# Side-chain replacements in a minibinder against a SKP1-like protein

The target was a SKP1-like protein from rosids, from a family known as adaptors in SCF ubiquitin ligases. Its binding site was a largely helical surface, with hydrophobic patches bordered by polar residues and an acidic loop.

Target sequence: MSTTVPRKITLRTADNHEFEVDEAVAMELGTVKTFFDENPDATDEPIPLPNVSSKCLSTIIEYCKLHLSLRARGNDSSSAEEEGKVYDEEMIKTHDNESLIELILAVNYLNIKDMLDTLNQGVADRIKNKSVEYVRRFFGIENDYTPEEEAEIRAQYEWAFEGVDPDDD

Starting binder, 84 residues: MAGFSEESKKLILKLLEEVAIGIENAEKKGLKRMLVLLPVIRHFLDRFENATEDDDPEELHEYFKFVVRNLSLVVGKRVKKQIQ

Here is the predicted structure of the unmutated complex.
């Protein structure tokens, strides 16, 4: 008979869904880990995540579980490394622009460095050669420059604006 | 920062500091759009700082152009005042 059972941590999302995860998965969430480091006597009550939807948390938990599993197989497995790359690419591919941004905000709130690096690279791949106007739409940023101010900035950094792709129709 | 000129290295380090301050101020002021864009920019700046000889210099240069375009023009002028 086992003398230990993996501790479960309950997380409550902004839309009031509860997720039970193994402690190892919870510790991959930097904000959750910091909470426990600062509160070692914390109770078993659910930890509220007011900035994280259940859809985002589900994706984040799946990412963390997969990458924990891959690390456990060690560096001797080239198939583990390739499996991680394929998973990350598919995860990003299945998100449209708005859902990817929502996921990034949740991952940033939860302070998950490796996942954030992966997602930021995914955004970069979508926008790296796009116009200023495209990027503003992507992030939902308003333009408050006059045409004259914009022309002055473009002249100052002319080299940086060369070679951008035209906007999509 | 392998392969970058001394002038470019100085600019990258300056931008790293400015973006770090910008993220802190965006958090204090609740500027959600900057909490999406500035971490993407920081991601590229971190890659420049950690660049090795194995990195593709043309790819790094395109990312550098992206950083300059976004900090200079995509971030609006009112927002620039708020995050300085």
């Amino acid at each position: 008979m086992s003398t230990t059972v993996p501790r479960k941590i309950t997380l409550r999302t902004a839309d009031n869904h509860e997720f039970e995860v193994d402690e190892a998965v919870a510790m991959e969430l930097g904000t959750v880990k910091t909470f426990f480091d600062e509160n070692p006597d914390a109770t078993d009550e659910p930890i509220p995540l007011p900035n994280v939807s259940s859809k985002c948390l589900s994706t984040i938990i799946e990412y963390c579980k997969l990458h924990l599993s891959l690390r456990a197989r060690g560096n001797d497995s080239s198939s583990a490394e390739e499996e991680g790359k394929v998973y990350d690419e598919e995860m990003i591919k299945t998100h449209d622009n708005e859902s990817l941004i929502e996921l990034i905000l949740a991952v940033n709130y939860l302070n998950i460095k490796d996942m954030l690096d992966t997602l930021n690279q995914g955004v970069a791949d979508r926008i790296k050669n796009k116009s200023v106007e495209y990027v503003r739409r992507f992030f939902g940023i308003e333009n408050d420059y006059t045409p004259e101010e914009e022309a002055e900035i473009r002249a100052q950094y002319e080299w940086a604006f060369e070679g951008v792709d035209p906007d999509d129709d | 920062m392998a392969g970058f000129s001394e002038e470019s290295k100085k600019l990258i380090l300056k931008l790293l500091e400015e973006v770090a301050i910008g993220i802190e101020n965006a958090e204090k002021k609740g500027l959600k759009r900057m909490l999406v864009l500035l971490p993407v920019i920081r991601h590229f700046l971190d890659r420049f700082e950690n660049a090795t000889e194995d990195d593709d210099p043309e790819e790094l240069h395109e990312y550098f152009k992206f950083v300059v375009r976004n900090l200079s023009l995509v971030v609006g002028k009112r927002v620039k005042k708020q995050i300085q």

All structures and binding effects described here were computed, and none was measured experimentally. The binder met the site with its second and third helices. Each candidate was made from, and compared with, the best design so far, called the reference. Residues belong to the binder unless marked as the target's.

## V36→A

The calculation favored V36→A, which became the reference. In helix 2, valine had rested against target L105 and F139, and alanine kept only the latter contact. H43 also lost its hydrogen bond to target Q121. These losses do not explain the gain, though a smaller residue may have fitted more comfortably.

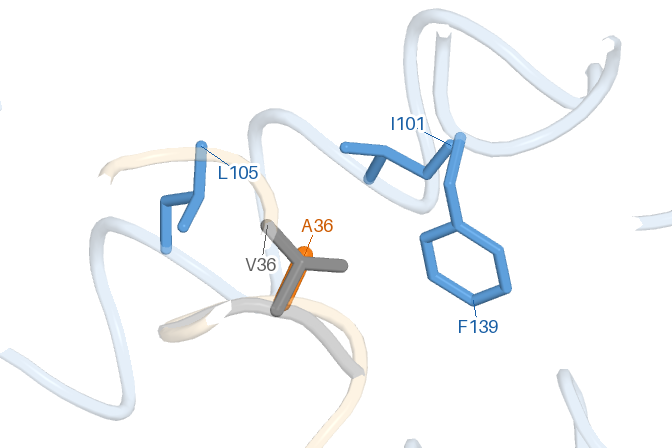
V36→A, with the old side chain gray, the new one orange, and target I101, L105 and F139 blue. Each close-up shows one of several predicted models, with close polar atoms joined by dashes; the text counts only contacts that most of the models share.

## L73→F

L73→F was predicted to diminish binding sharply. This helix 3 leucine lay among target V132, Y145, E150, I153, R154 and F161. Phenylalanine kept most of these neighbors but lost target Y145, suggesting that a rigid ring fitted the pocket less well than a branched aliphatic chain.

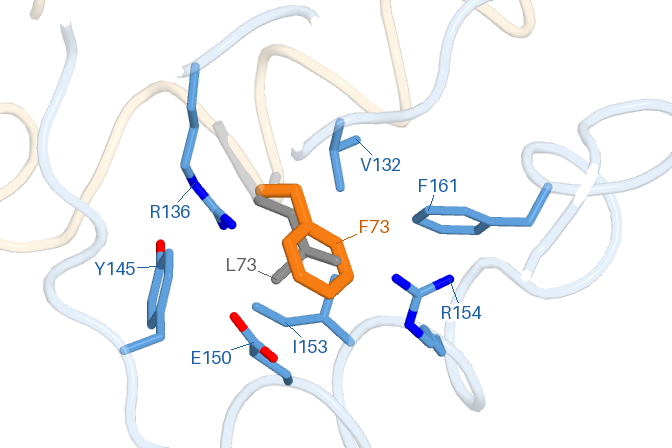
L73→F among target V132, R136, Y145, E150, I153, R154 and F161.

## R78→S

R78→S was strongly disfavored. Serine preserved this helix 3 position's backbone hydrogen bond to target D144 and added a side-chain bond to it, but the salt bridge to target E142 disappeared. A long, positive side chain probably suited the acidic loop better.

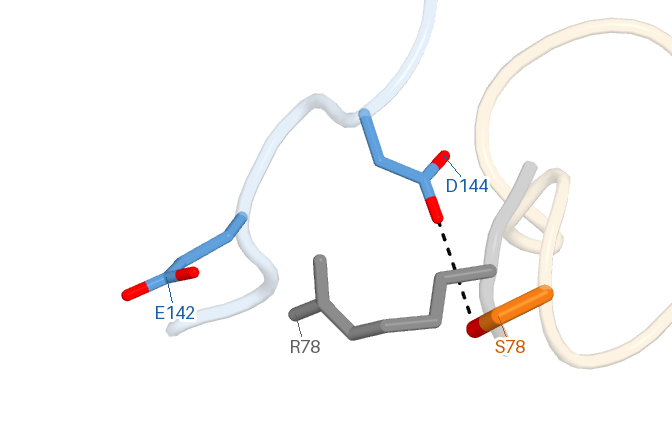
R78→S beside target E142 and D144.

## V40→W, Y63→S and K77→I

Together, V40→W, Y63→S and K77→I greatly diminished predicted binding. Tryptophan in helix 2 reached further, to target A124, I127 and F139. In helix 3, however, both new residues lost steady contact, giving up tyrosine's hydrogen bonds to target Q121 and D125 and lysine's salt bridge to target E149. No single replacement could be blamed.

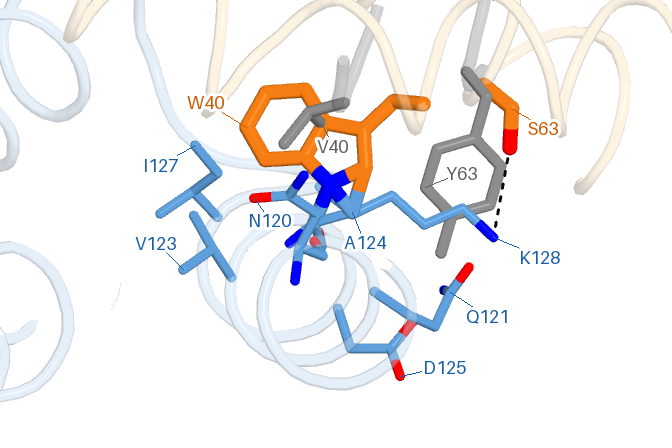
V40→W and Y63→S near target N120, Q121, A124, D125 and K128, with the old binder laid onto the new pose.

## Y63→L

The calculation heavily disfavored Y63→L. Leucine still leaned on target K128 but had no hydroxyl to hydrogen-bond with target Q121 and D125. Hydrophobic bulk alone was apparently a poor substitute for a ring with a polar tip.

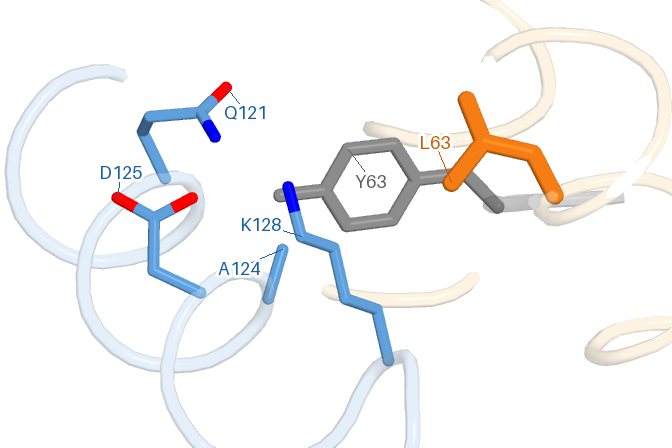
Y63→L with target Q121, A124, D125 and K128.

## M34→R, H43→S and K65→R

Predicted binding fell steeply with M34→R, H43→S and K65→R. R34 still touched target I141, and R65 still met target W159 and A160, while serine in helix 2 lost histidine's hydrogen bond to target D117. That loss, or a new charge beside an isoleucine, may have contributed, but the effects were not separated.

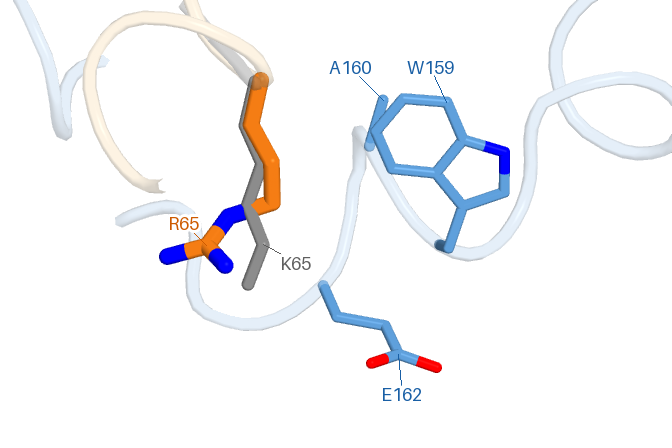
K65→R near target W159, A160 and E162.

## V75→L

V75→L was strongly disfavored by the calculation. Valine's backbone in helix 3 had hydrogen-bonded to target Y145, whereas leucine only grazed target I141 and Y145. The longer side chain may have disturbed how this segment sat against the loop.

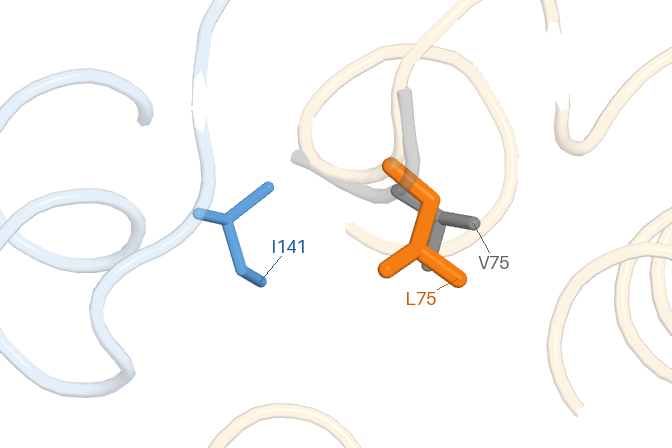
V75→L beside target I141.

## E62→I, F66→I and R69→A

The helix 3 replacements E62→I, F66→I and R69→A were predicted to diminish binding greatly. Position 62 stayed peripheral, and position 66 lost target A124. Alanine gave up arginine's hydrogen bonds to the backbone of target K128 and A160, a plausible cause that this candidate did not isolate.

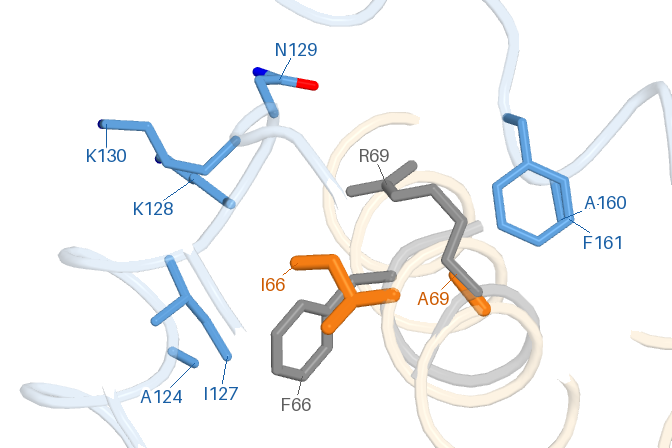
R69→A and F66→I with target A124, I127, K128, A160 and F161.

## P39→I

P39→I was predicted to boost binding and joined A36 in the reference. Proline in helix 2 had made a backbone hydrogen bond to target N120. Isoleucine instead nestled against target I104, N108 and L116, probably covering a largely hydrophobic patch more fully. Nearby, L35 gained contact with target L105, and R42 formed a hydrogen bond to target N108.

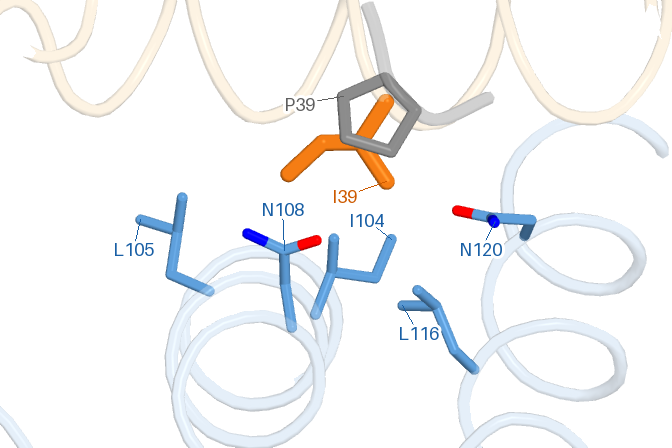
P39→I among target I104, L105, N108, L116 and N120.

## E17→K

E17→K left predicted binding essentially unchanged and was not kept. Neither residue at this helix 1 position made steady contact with the target, which probably explains why reversing the charge mattered so little.

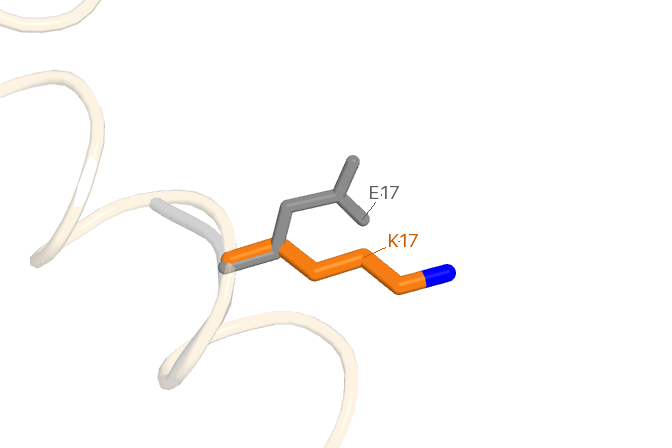
E17→K, with no target residue close enough to draw.

## K77→W

The calculation disfavored K77→W. Lysine had lain along target D144, Y145 and E149, forming a salt bridge with the last. Tryptophan retained only a backbone hydrogen bond to target Y145, while V75 and K80 lost their bonds to that residue. A flexible cation seemed the better match for this acidic surface.

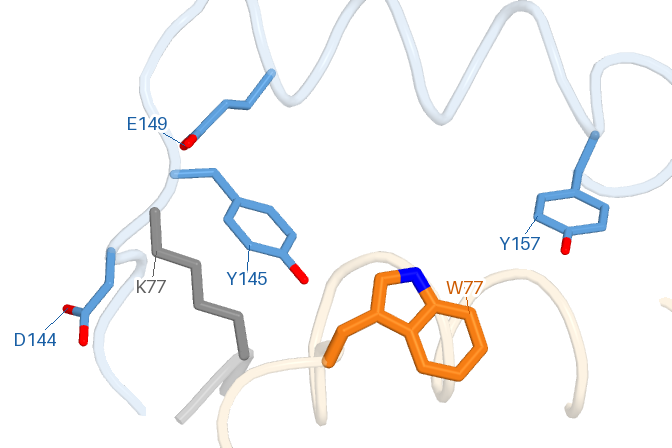
K77→W with target D144, Y145, E149 and Y157.

## E62→Q

The calculation was indifferent to E62→Q, so the reference stood. Both side chains merely brushed target N129, suggesting that the negative charge contributed little at this edge.

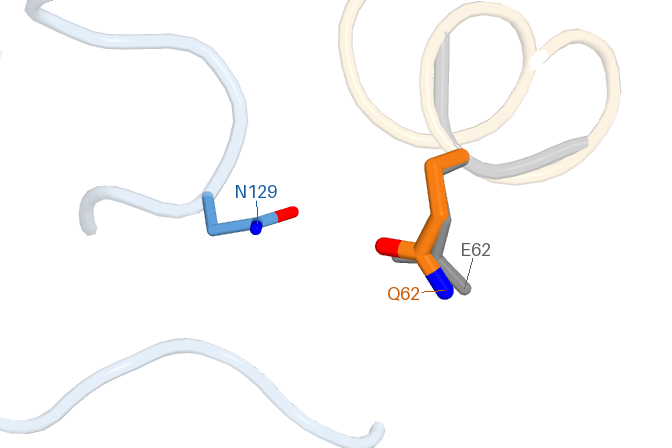
E62→Q beside target N129.

## R33→K

R33→K made no appreciable difference to predicted binding and was set aside. Lysine in helix 2 stayed against target F139 but lost arginine's hydrogen bond to that residue's backbone and its salt bridge to target E98. Not every modelled salt bridge, it seemed, was important.

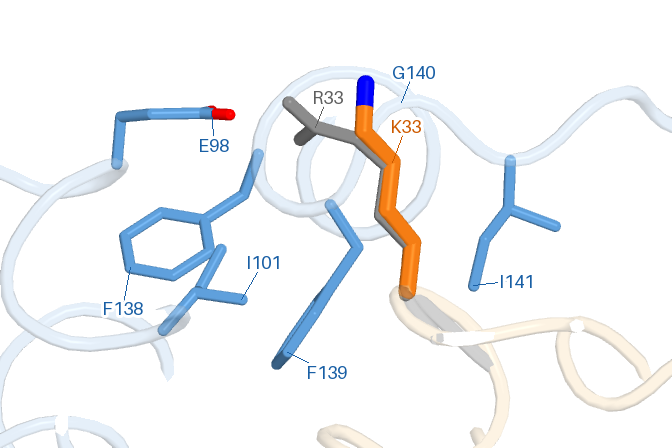
R33→K near target E98, F139, G140 and I141.

## K32→I, R42→Q and K80→Y

The candidate carrying K32→I, R42→Q and K80→Y was heavily disfavored. In helix 2, position 32 loosened its contact with target L105, and position 42 lost its hydrogen bond to target N108. In helix 3, positions 80 and 75 both stopped bonding to target Y145. Any of these losses could have mattered.

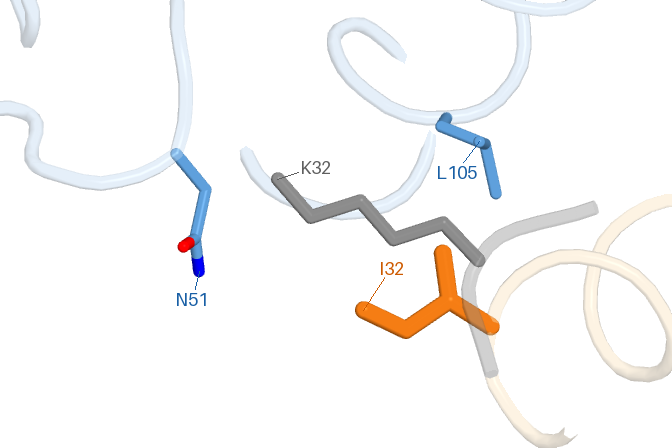
K32→I with target N51 and L105.

## V75→F

V75→F was predicted to diminish binding. The backbone hydrogen bond to target Y145 survived, so the contacts offered no clear explanation. Since leucine had also fared poorly, the position may have had little tolerance for extra bulk.

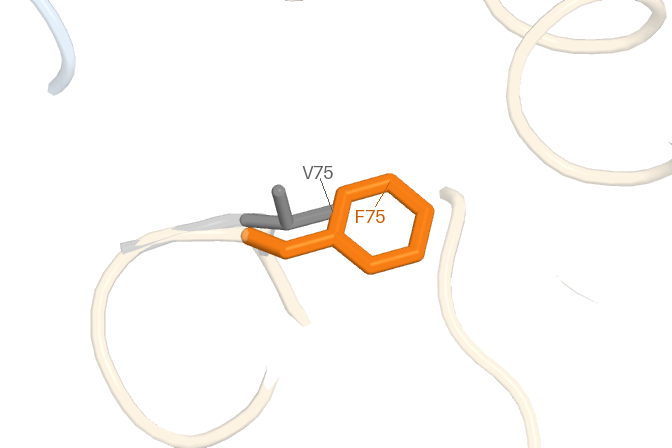
V75→F, with no target residue near enough to show.

## F64→D, K65→I and R69→V

A large drop in predicted binding followed F64→D, K65→I and R69→V. Aspartate put a charge against target W159, and isoleucine lost both that ring and a bond to the backbone of target E162. Valine kept arginine's nonpolar contacts but not its hydrogen bonds, and Y63 lost its own bonds too. The result again hinted at a role for R69 without isolating it.

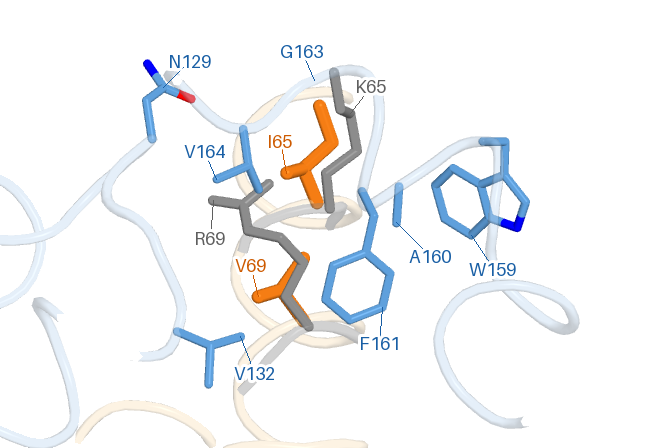
R69→V and K65→I near target V132, W159, A160, F161 and V164.

## N25→F, F66→M and L71→Y

The combination of N25→F, F66→M and L71→Y was favored by the calculation and became the reference. In helix 3, methionine kept target I127 and K128 and added target A124, while tyrosine lightly touched target Y145. F25 in helix 1 made no steady target contact. New hydrogen bonds linked G76 to target Y145 and R78 to the backbone of target E142, although some nonpolar contacts elsewhere disappeared. Helix 3 may have settled better, but no single replacement could be credited.

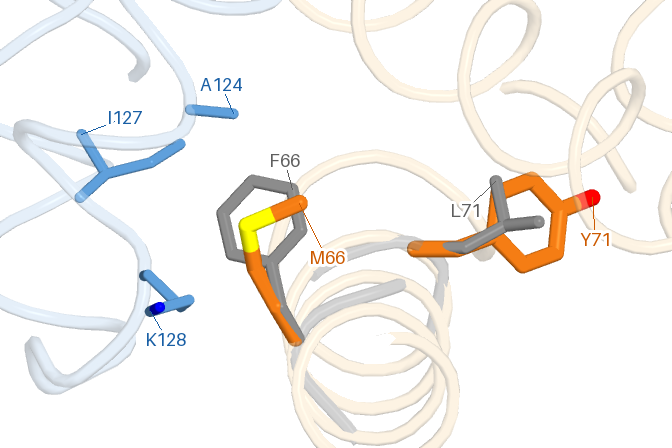
F66→M and L71→Y, with target A124, I127 and K128.

## E62→D

Predicted binding held about level with E62→D, which was not retained. Aspartate came against target K128, while K65 lost its hydrogen bond to the backbone of target E162. As with glutamine, a modest polar change appeared to be tolerated here.

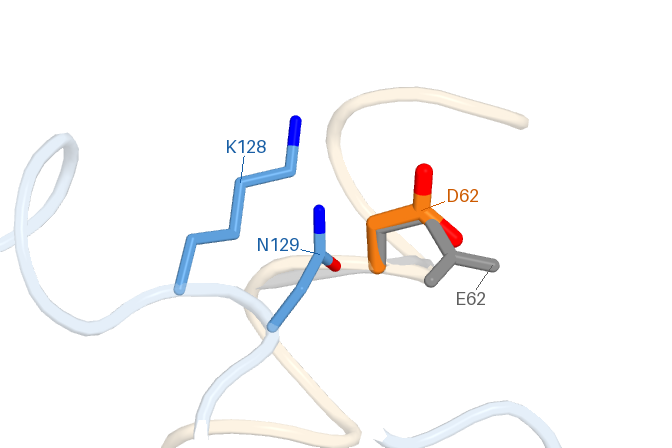
E62→D beside target K128 and N129.

## The final design and what the target wants

The best design carried N25→F, V36→A, P39→I, F66→M and L71→Y. The calculation favored it far above the start and modelled its interface with confidence.

Final sequence: MAGFSEESKKLILKLLEEVAIGIEFAEKKGLKRMLALLIVIRHFLDRFENATEDDDPEELHEYFKMVVRNYSLVVGKRVKKQIQ

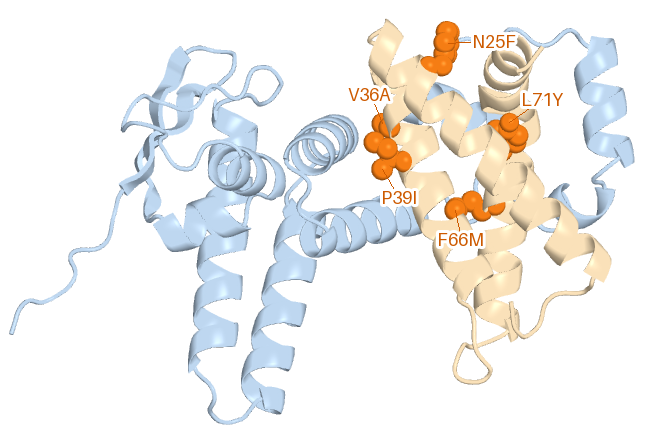
The final complex, with the target pale blue, the binder pale orange, and side chains differing from the start as orange spheres.

Along helix 2, the predictions favored a small residue at position 36, facing target L105 and F139, and a branched hydrophobic one at 39, facing target I104 and L116. Along helix 3, they favored tyrosine at 63 for bonding to target Q121 and D125, leucine at 73 in the pocket by target V132 and F161, compact valine at 75, and positive K77 and R78 against the target's acidic stretch from E142 to E149. Support for the hydrogen-bonding R42, H43, R69 and K80, and for nonpolar F64 and M66, was less direct because it came from combined replacements.

Positions 17, 33 and 62 tolerated the single replacements tried. The changes to avoid, according to the predictions, were an aromatic ring at 73, more bulk at 75, loss of the tyrosine at 63, and removal of positive charge beside the acidic loop.